Reshaping a minibinder against dihydroneopterin aldolase

A glutamate near the end of a helix marks this site, flanked by alanines and a phenylalanine, with an arginine one turn away. It belongs to the target, 7,8-dihydroneopterin aldolase from Candidatus Peregrinibacteria. The binder is a helical protein of 73 residues. All structures and binding changes here are computed from modelled interfaces, and none is measured.

Target sequence: MSDIICIQGLEVQTRIGVPDEERKATQRVLVTVQMHTDTKQAGESDAIADSIDYDLVAAMIAEEATKERKTLERFAEDIASRILAEFAPTSVSVSIQKFIVPNTQAVSVSIVRP

Starting binder: SEFEKLIEEHDLSTNRGFSLYNRGFRKLLEKRGISDDDINAILIEISAKFNQKPSLEELKDFLYEIAEEVEKQ

Folding the sequences together gives this model.
Amino acid sequence: MSDIICIQGLEVQTRIGVPDEERKATQRVLVTVQMHTDTKQAGESDAIADSIDYDLVAAMIAEEATKERKTLERFAEDIASRILAEFAPTSVSVSIQKFIVPNTQAVSVSIVRP
Amino acid sequence: SEFEKLIEEHDLSTNRGFSLYNRGFRKLLEKRGISDDDINAILIEISAKFNQKPSLEELKDFLYEIAEEVEKQ
Repeated sequence: MSDIICIQGLEVQTRIGVPDEERKATQRVLVTVQMHTDTKQAGESDAIADSIDYDLVAAMIAEEATKERKTLERFAEDIASRILAEFAPTSVSVSIQKFIVPNTQAVSVSIVRP
Repeated sequence: SEFEKLIEEHDLSTNRGFSLYNRGFRKLLEKRGISDDDINAILIEISAKFNQKPSLEELKDFLYEIAEEVEKQ
């Protein structure tokens, strides 16, 4: 069992979808990331320097959301790759929900990387 | 060089300082026209080294070697 820092339900507006018409405007999606990392040192020091700064992670996700994509899988891969590259967790999970399909509460993709 | 200045600007002994270094390094690599795929591969290698918990000297030596390779291209 490993420690987790979680950003749950980060709302972003992004142009995403396989049909061209779906990408003409931004749509609301919710991004959840779980970053597996040892939090003991930050818990002892009470210093953000010893932790993954989730404000920076959220800002990076918002930056990625400005790009246009067709699939939720592509967006999830881009988020996971940048988190691994820039914040060095042991692993990351990324879940993205969109709300475009009638009569569903959401459609989602969830990945774990590495 | 700008790559060497970046290595010295951040407190690489902390998680947050390392994250800020990697984000800055990404921006420098983007200016050089290096593709996102190649940038991610470089930064993931750097993050793997960091997670091995090297000494500060070992980490800096590794980063200087990478900067030298980038400057040759």

That glutamate is the target's E86. The binder's second and third helices lie against it and its neighbours, while the start of the second helix meets another target stretch, I48 to D53. Each design makes one or more replacements in the running best and is compared with it.

The binder's N40, in the third helix, only grazes the target's S81, R82 and A85. Is N40→M predicted to strengthen or weaken binding? It is predicted to weaken it greatly, and the binder has no reliable placement. A long, greasy side chain may suit this partly polar edge poorly, though the light original contacts hardly explain so large a loss.

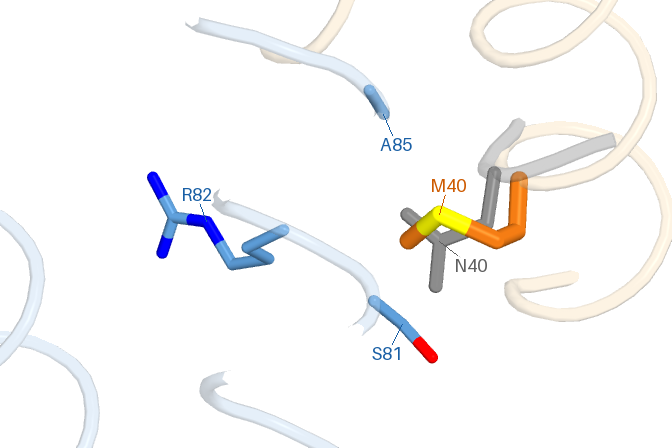
N40→M beside target S81, R82 and A85, with the old side chain gray, the new one orange and target residues blue. Each close-up shows one of several predicted models, with close polar atoms joined by dashes; only those that persist from model to model count as bonds in the text.

Which way does predicted affinity move with N15→R? The binder's N15, early in the second helix, shares a backbone hydrogen bond with target A49, and both touches D50 and bonds to its backbone. Affinity moves upward in the prediction. Arginine gives up D50 but keeps the A49 bond, lies against target S51 and I52, and hydrogen-bonds to the backbone of F87 and A88. Its reach probably helps by tying both target stretches together. This becomes the running best.

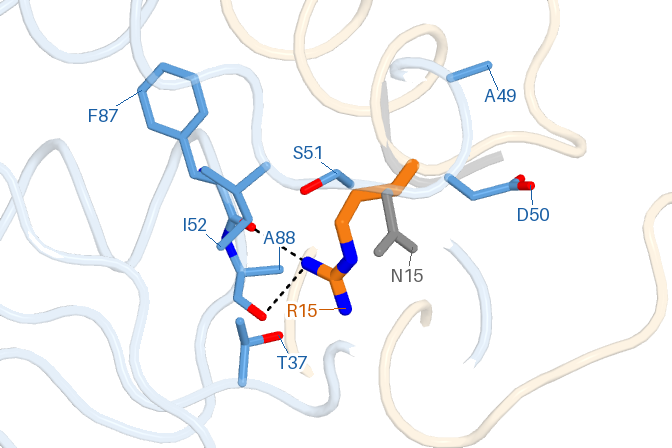
N15→R among target A49, D50, S51, I52, F87 and A88.

What would you expect from N40→A, which shortens the binder asparagine that skims target S81, R82 and A85? Expect weaker binding, likely. Alanine retains only a faint touch on S81, and binder R26 no longer rests against target E86. Since both a longer and a shorter nonpolar residue lose ground, polarity may matter here.

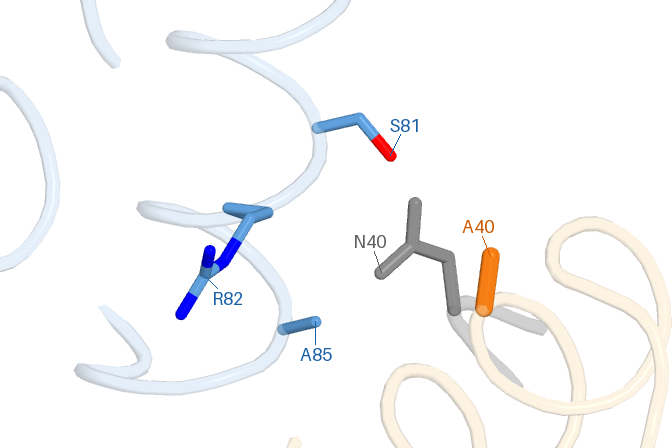
N40→A near target S81, R82 and A85.

The binder's S47, in the third helix, hydrogen-bonds to the backbone of target A85 and touches A88. Should S47→I strengthen or weaken predicted binding? It is predicted to weaken it. Isoleucine contacts both alanines but cannot make the hydrogen bond, and binder R15 loses its bond to target F87. The branched side chain is probably too bulky where the helix passes so close.

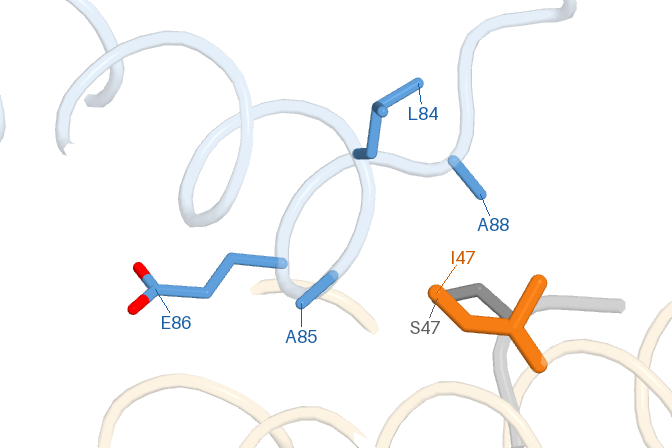
S47→I facing target L84, A85, E86 and A88.

In the second helix, the binder's N22 bonds to the backbone of target A85 and leans on E86. Where does N22→Q take the computed affinity? Upward. Glutamine keeps the same contacts, while binder S47 gains a bond to the backbone of target L84. The extra methylene may let the amide reach its partner more comfortably. Q22 joins R15 in the running best.

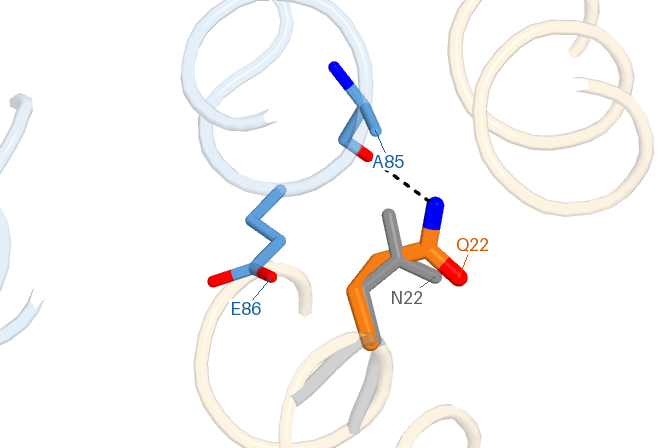
N22→Q next to target A85 and E86.

What would you expect from Q22→M/R26→A/L43→K? Binder Q22 bonds to the target's A85 backbone and touches E86, R26 lies along R82 and forms a salt bridge with E86, and L43 rests on A85. Expect much weaker binding, with no dependable model of the complex. Removing a hydrogen bond and a salt bridge while charging a nonpolar contact could all contribute, and their shares cannot be separated.

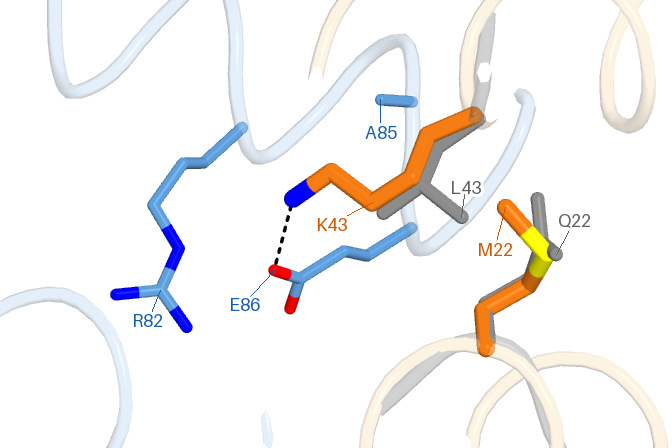
L43→K and Q22→M with target R82, A85 and E86.

The binder's L20, in the second helix, makes a nonpolar contact with target L56. Is L20→Q predicted to tighten or loosen binding? Neither; predicted binding stays about the same. Glutamine finds no lasting partner, and binder R16 loses its salt bridge to target D53, but R15 gains a bond to T37 and binder F18 meets A88. These shifts may offset one another. The running best keeps L20.

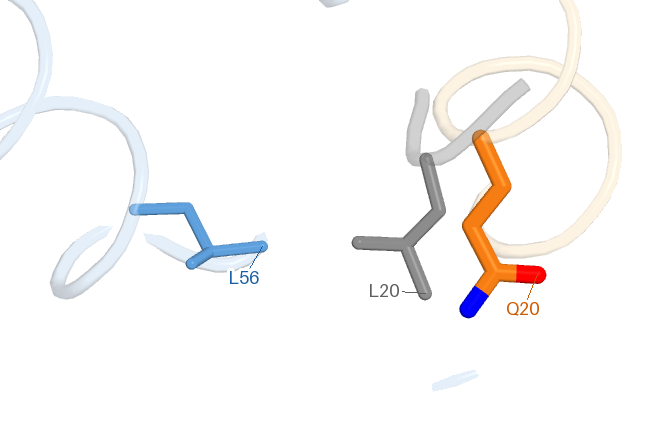
L20→Q opposite target L56.

Which direction does modelled affinity take with R15→K/R16→E/N51→D? Binder R15 spans both target stretches, R16 contacts I48 and A49 and pairs with D53, and N51 bonds to the A88 backbone. It goes sharply downward, leaving the binder's position uncertain. Glutamate would face the like-charged D53, aspartate cannot donate a hydrogen bond, and lysine has fewer donors than arginine. Any of these could be responsible.

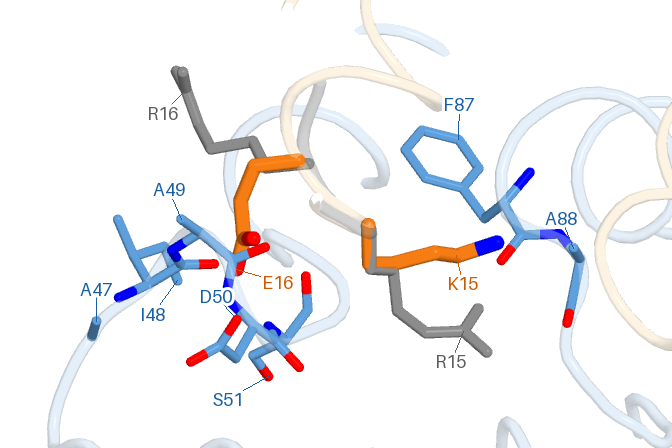
R15→K and R16→E, laid onto the earlier design's pose, near target I48, A49, D50, S51, F87 and A88.

What would you expect if R15→G removed the binder side chain that touches target S51 and I52 and bonds to F87 and A88? Expect far weaker binding, likely. Only the backbone bond to A49 survives. This suggests that the arginine side chain does real work, although glycine may also loosen the helix.

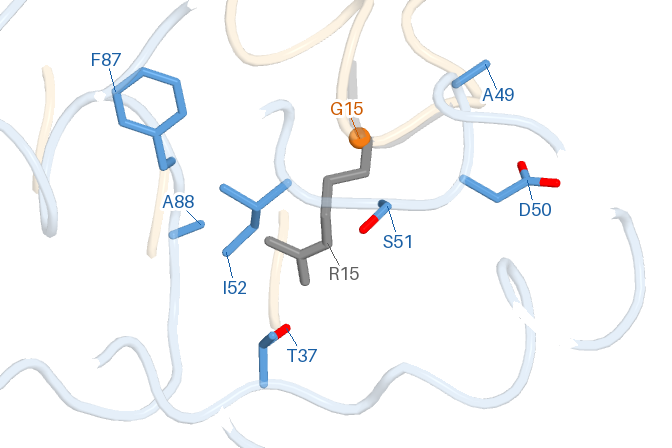
R15→G amid target A49, S51, I52, F87 and A88.

Binder L20 touches target L56, R23 brushes L56 and E86, and L43 sits on A85. Is L20→Y/R23→L/L43→M predicted to strengthen or weaken binding? It is predicted to weaken it greatly. Methionine still meets A85, but the tyrosine and leucine make no lasting contact. Binder T14 and R15 also lose their hold on target A49, so the combination may displace the start of the second helix.

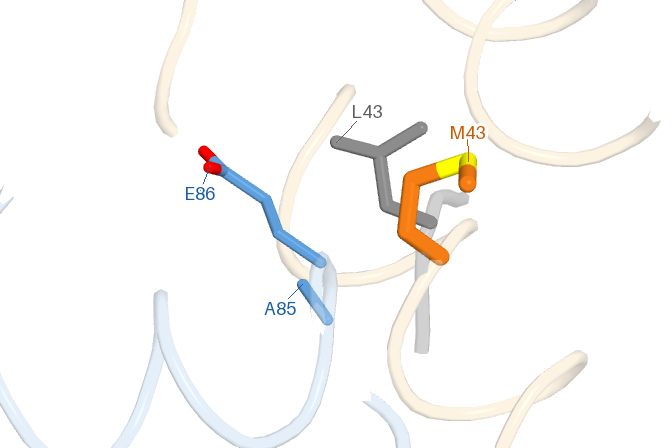
L43→M beside target A85 and E86.

Where does predicted affinity go with N40→D/F50→Y/S55→P? Binder N40 skims target S81, R82 and A85, F50 in the third helix just reaches A88, and the loop residue S55 has no steady partner. It goes nowhere to speak of. Aspartate and tyrosine keep the same light contacts, proline makes none, and binder R23 gains a salt bridge with target E86. Aspartate resembles asparagine in size and polarity, which may be why it is tolerated. None is carried forward.

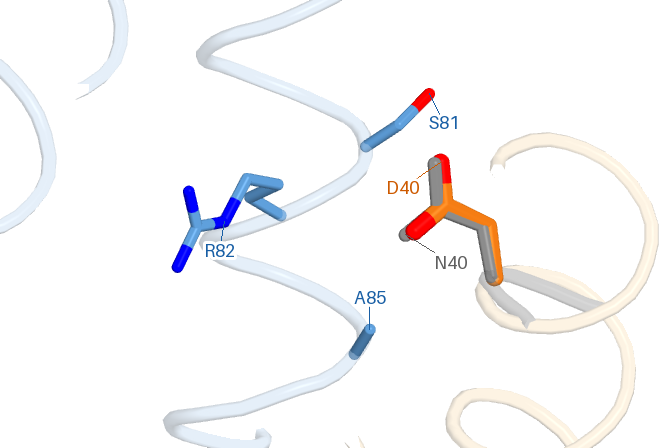
N40→D by target S81, R82 and A85.

What would you expect from R26→M/L43→M/F50→M, given that binder R26 touches target R82 and pairs with E86, L43 meets A85, and F50 grazes A88? Expect a large drop in binding. M26 still lies against R82 and M43 against A85, but the salt bridge is gone, M50 loses the target, and binder N51 loses its bond to A88. The missing charge pair is a plausible cause, though it is not isolated.

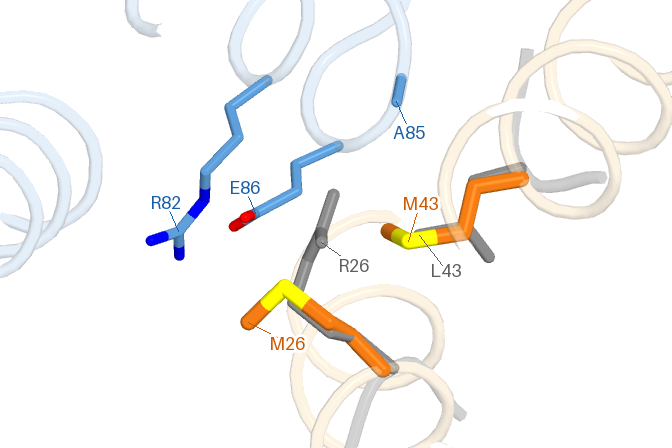
R26→M and L43→M facing target R82, A85 and E86.

The binder's T14, in the loop before the second helix, rests against target A49. Is T14→Y predicted to help or hurt binding? Neither; the prediction stays about level. Tyrosine touches the same alanine and finds no further partner, so the ring seems to be accommodated without adding much. T14 stays.

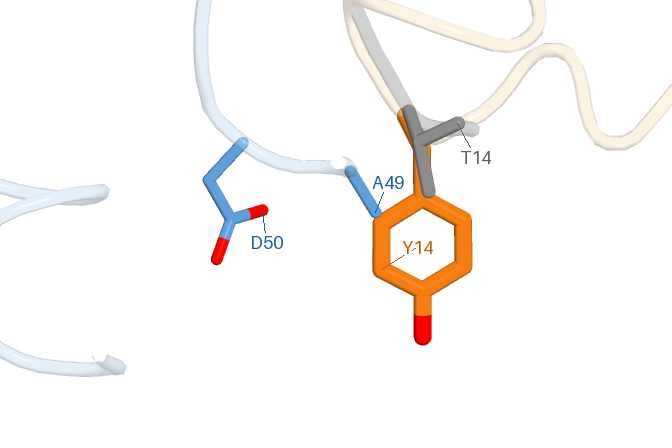
T14→Y near target A49 and D50.

Which way does computed affinity move with S19→D, where the binder's second-helix serine bonds to the backbone of target E86 and touches F87? Steeply downward, and no trustworthy placement emerges. Aspartate cannot donate a hydrogen bond to a backbone carbonyl, and it would probably push a negative charge against F87, close to the acidic D53 and E86.

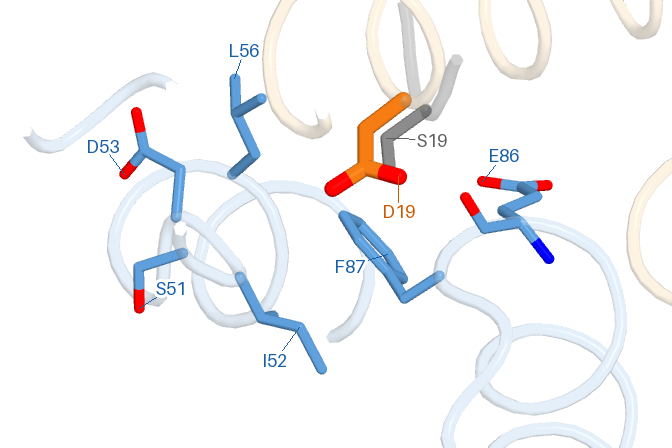
S19→D among target I52, D53, L56, E86 and F87.

What would you expect from R16→L/R26→I/L43→E? Binder R16 holds target I48, A49 and D53, R26 meets R82 and E86, and L43 covers A85. Expect much weaker binding, again without a credible model of the complex. The salt bridges to D53 and E86 both become impossible, and a new carboxylate would sit near E86. The charge match probably suffers, but no single replacement can be blamed.

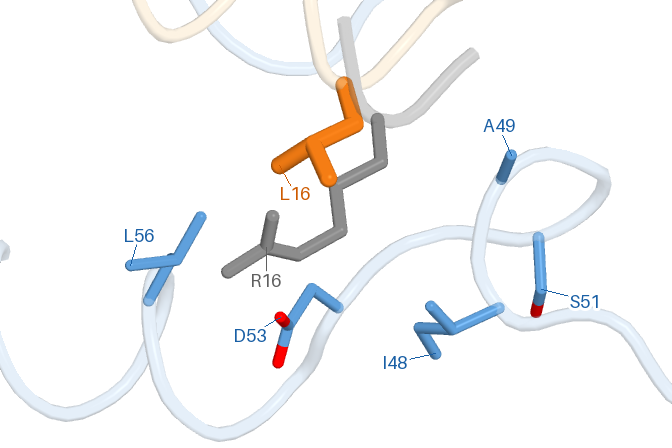
R16→L with target I48, A49, D53 and L56.

Is L43→T, which shrinks the binder's third-helix leucine on target A85, predicted to strengthen or weaken binding? Neither; predicted binding is roughly unchanged. Threonine hardly reaches A85, and binder S47 loses its bond there, but Q22 and S47 now press against that alanine. Neighbours seem able to compensate for a smaller residue. The running best retains L43.

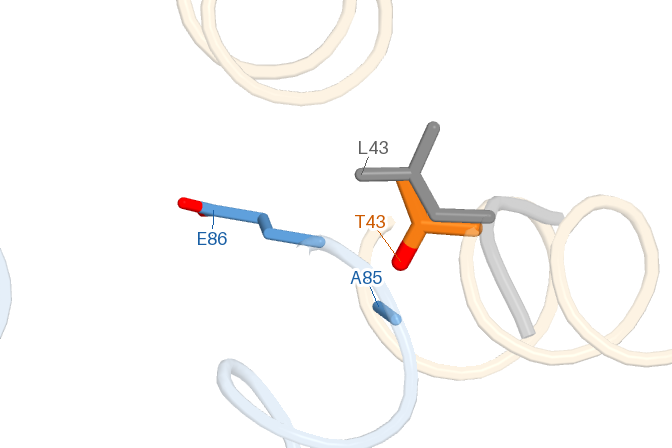
L43→T beside target A85 and E86.

Binder S19 bonds to the target's E86 backbone and touches F87, S47 bonds to the backbone of L84 and A85 and touches A88, and L63, in the fourth helix, has no steady target contact. Where does S19→T/S47→A/L63→V take predicted affinity? Upward. Threonine preserves the serine's contacts and also rests on E86. Alanine gives up the hydrogen bonds but stays against A88, which binder F50 now meets more fully, while valine remains off the interface. A snugger fit may explain the gain, though the credit cannot be divided. All three enter the running best.

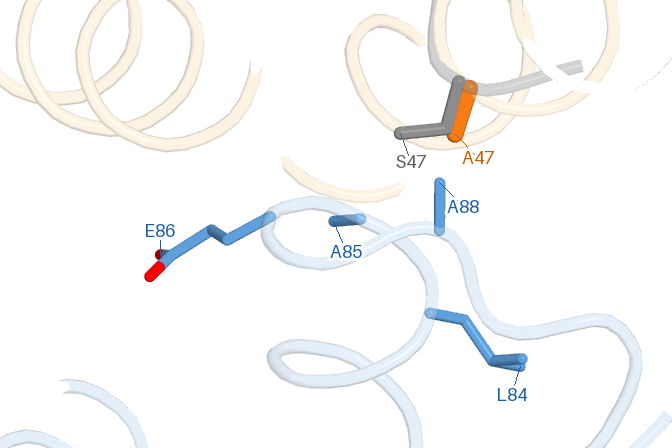
S47→A opposite target L84, A85, E86 and A88.

What would you expect if F50→P replaced the binder ring that now lies against target A88? Expect far weaker binding, likely. Proline makes no lasting contact, and binder A47 and N51 also lose A88. Lacking a backbone amide hydrogen, proline probably distorts the third helix and pulls these neighbours away. F50 stays.

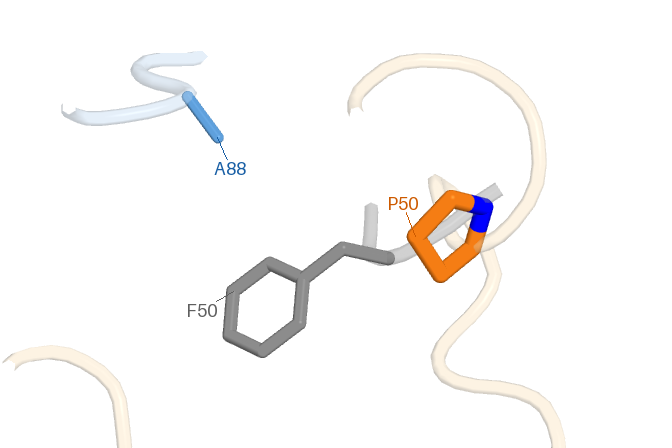
F50→P near target A88.

The best design overall carries N15→R/S19→T/N22→Q/S47→A/L63→V. It is predicted to bind far better than the starting binder, and its interface is modelled with confidence.

Final binder: SEFEKLIEEHDLSTRRGFTLYQRGFRKLLEKRGISDDDINAILIEIAAKFNQKPSLEELKDFVYEIAEEVEKQ

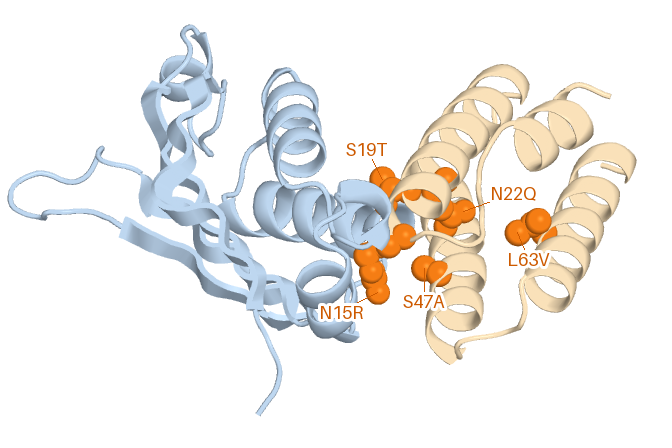
The whole final complex, with the target pale blue, the binder pale orange and side chains that differ from the start as orange spheres.

On this target, the predictions favor hydrogen bonds to exposed backbone, supported by positive charges and close packing. At binder position 15 they favor arginine, which links target A49 to I52 with F87 and A88 and, in the final model, also bonds to T37. Position 19 suits a small hydroxyl residue aimed at the E86 backbone, and position 22 suits glutamine reaching A85. Binder R16 and R26 pair with target D53 and E86, and N51 bonds to A88. These look worth keeping, although they are replaced only in combinations.

Along the binder's third helix, the predictions favor a small residue at 47, an aromatic ring at 50 and a short polar side chain at 40. There is some latitude at 14, 20 and 43, where tyrosine, glutamine and threonine respectively change little. The predictions argue against glycine at 15, aspartate at 19, methionine or alanine at 40, isoleucine at 47 and proline at 50, and against combinations that strip away the arginines facing the target's acidic residues.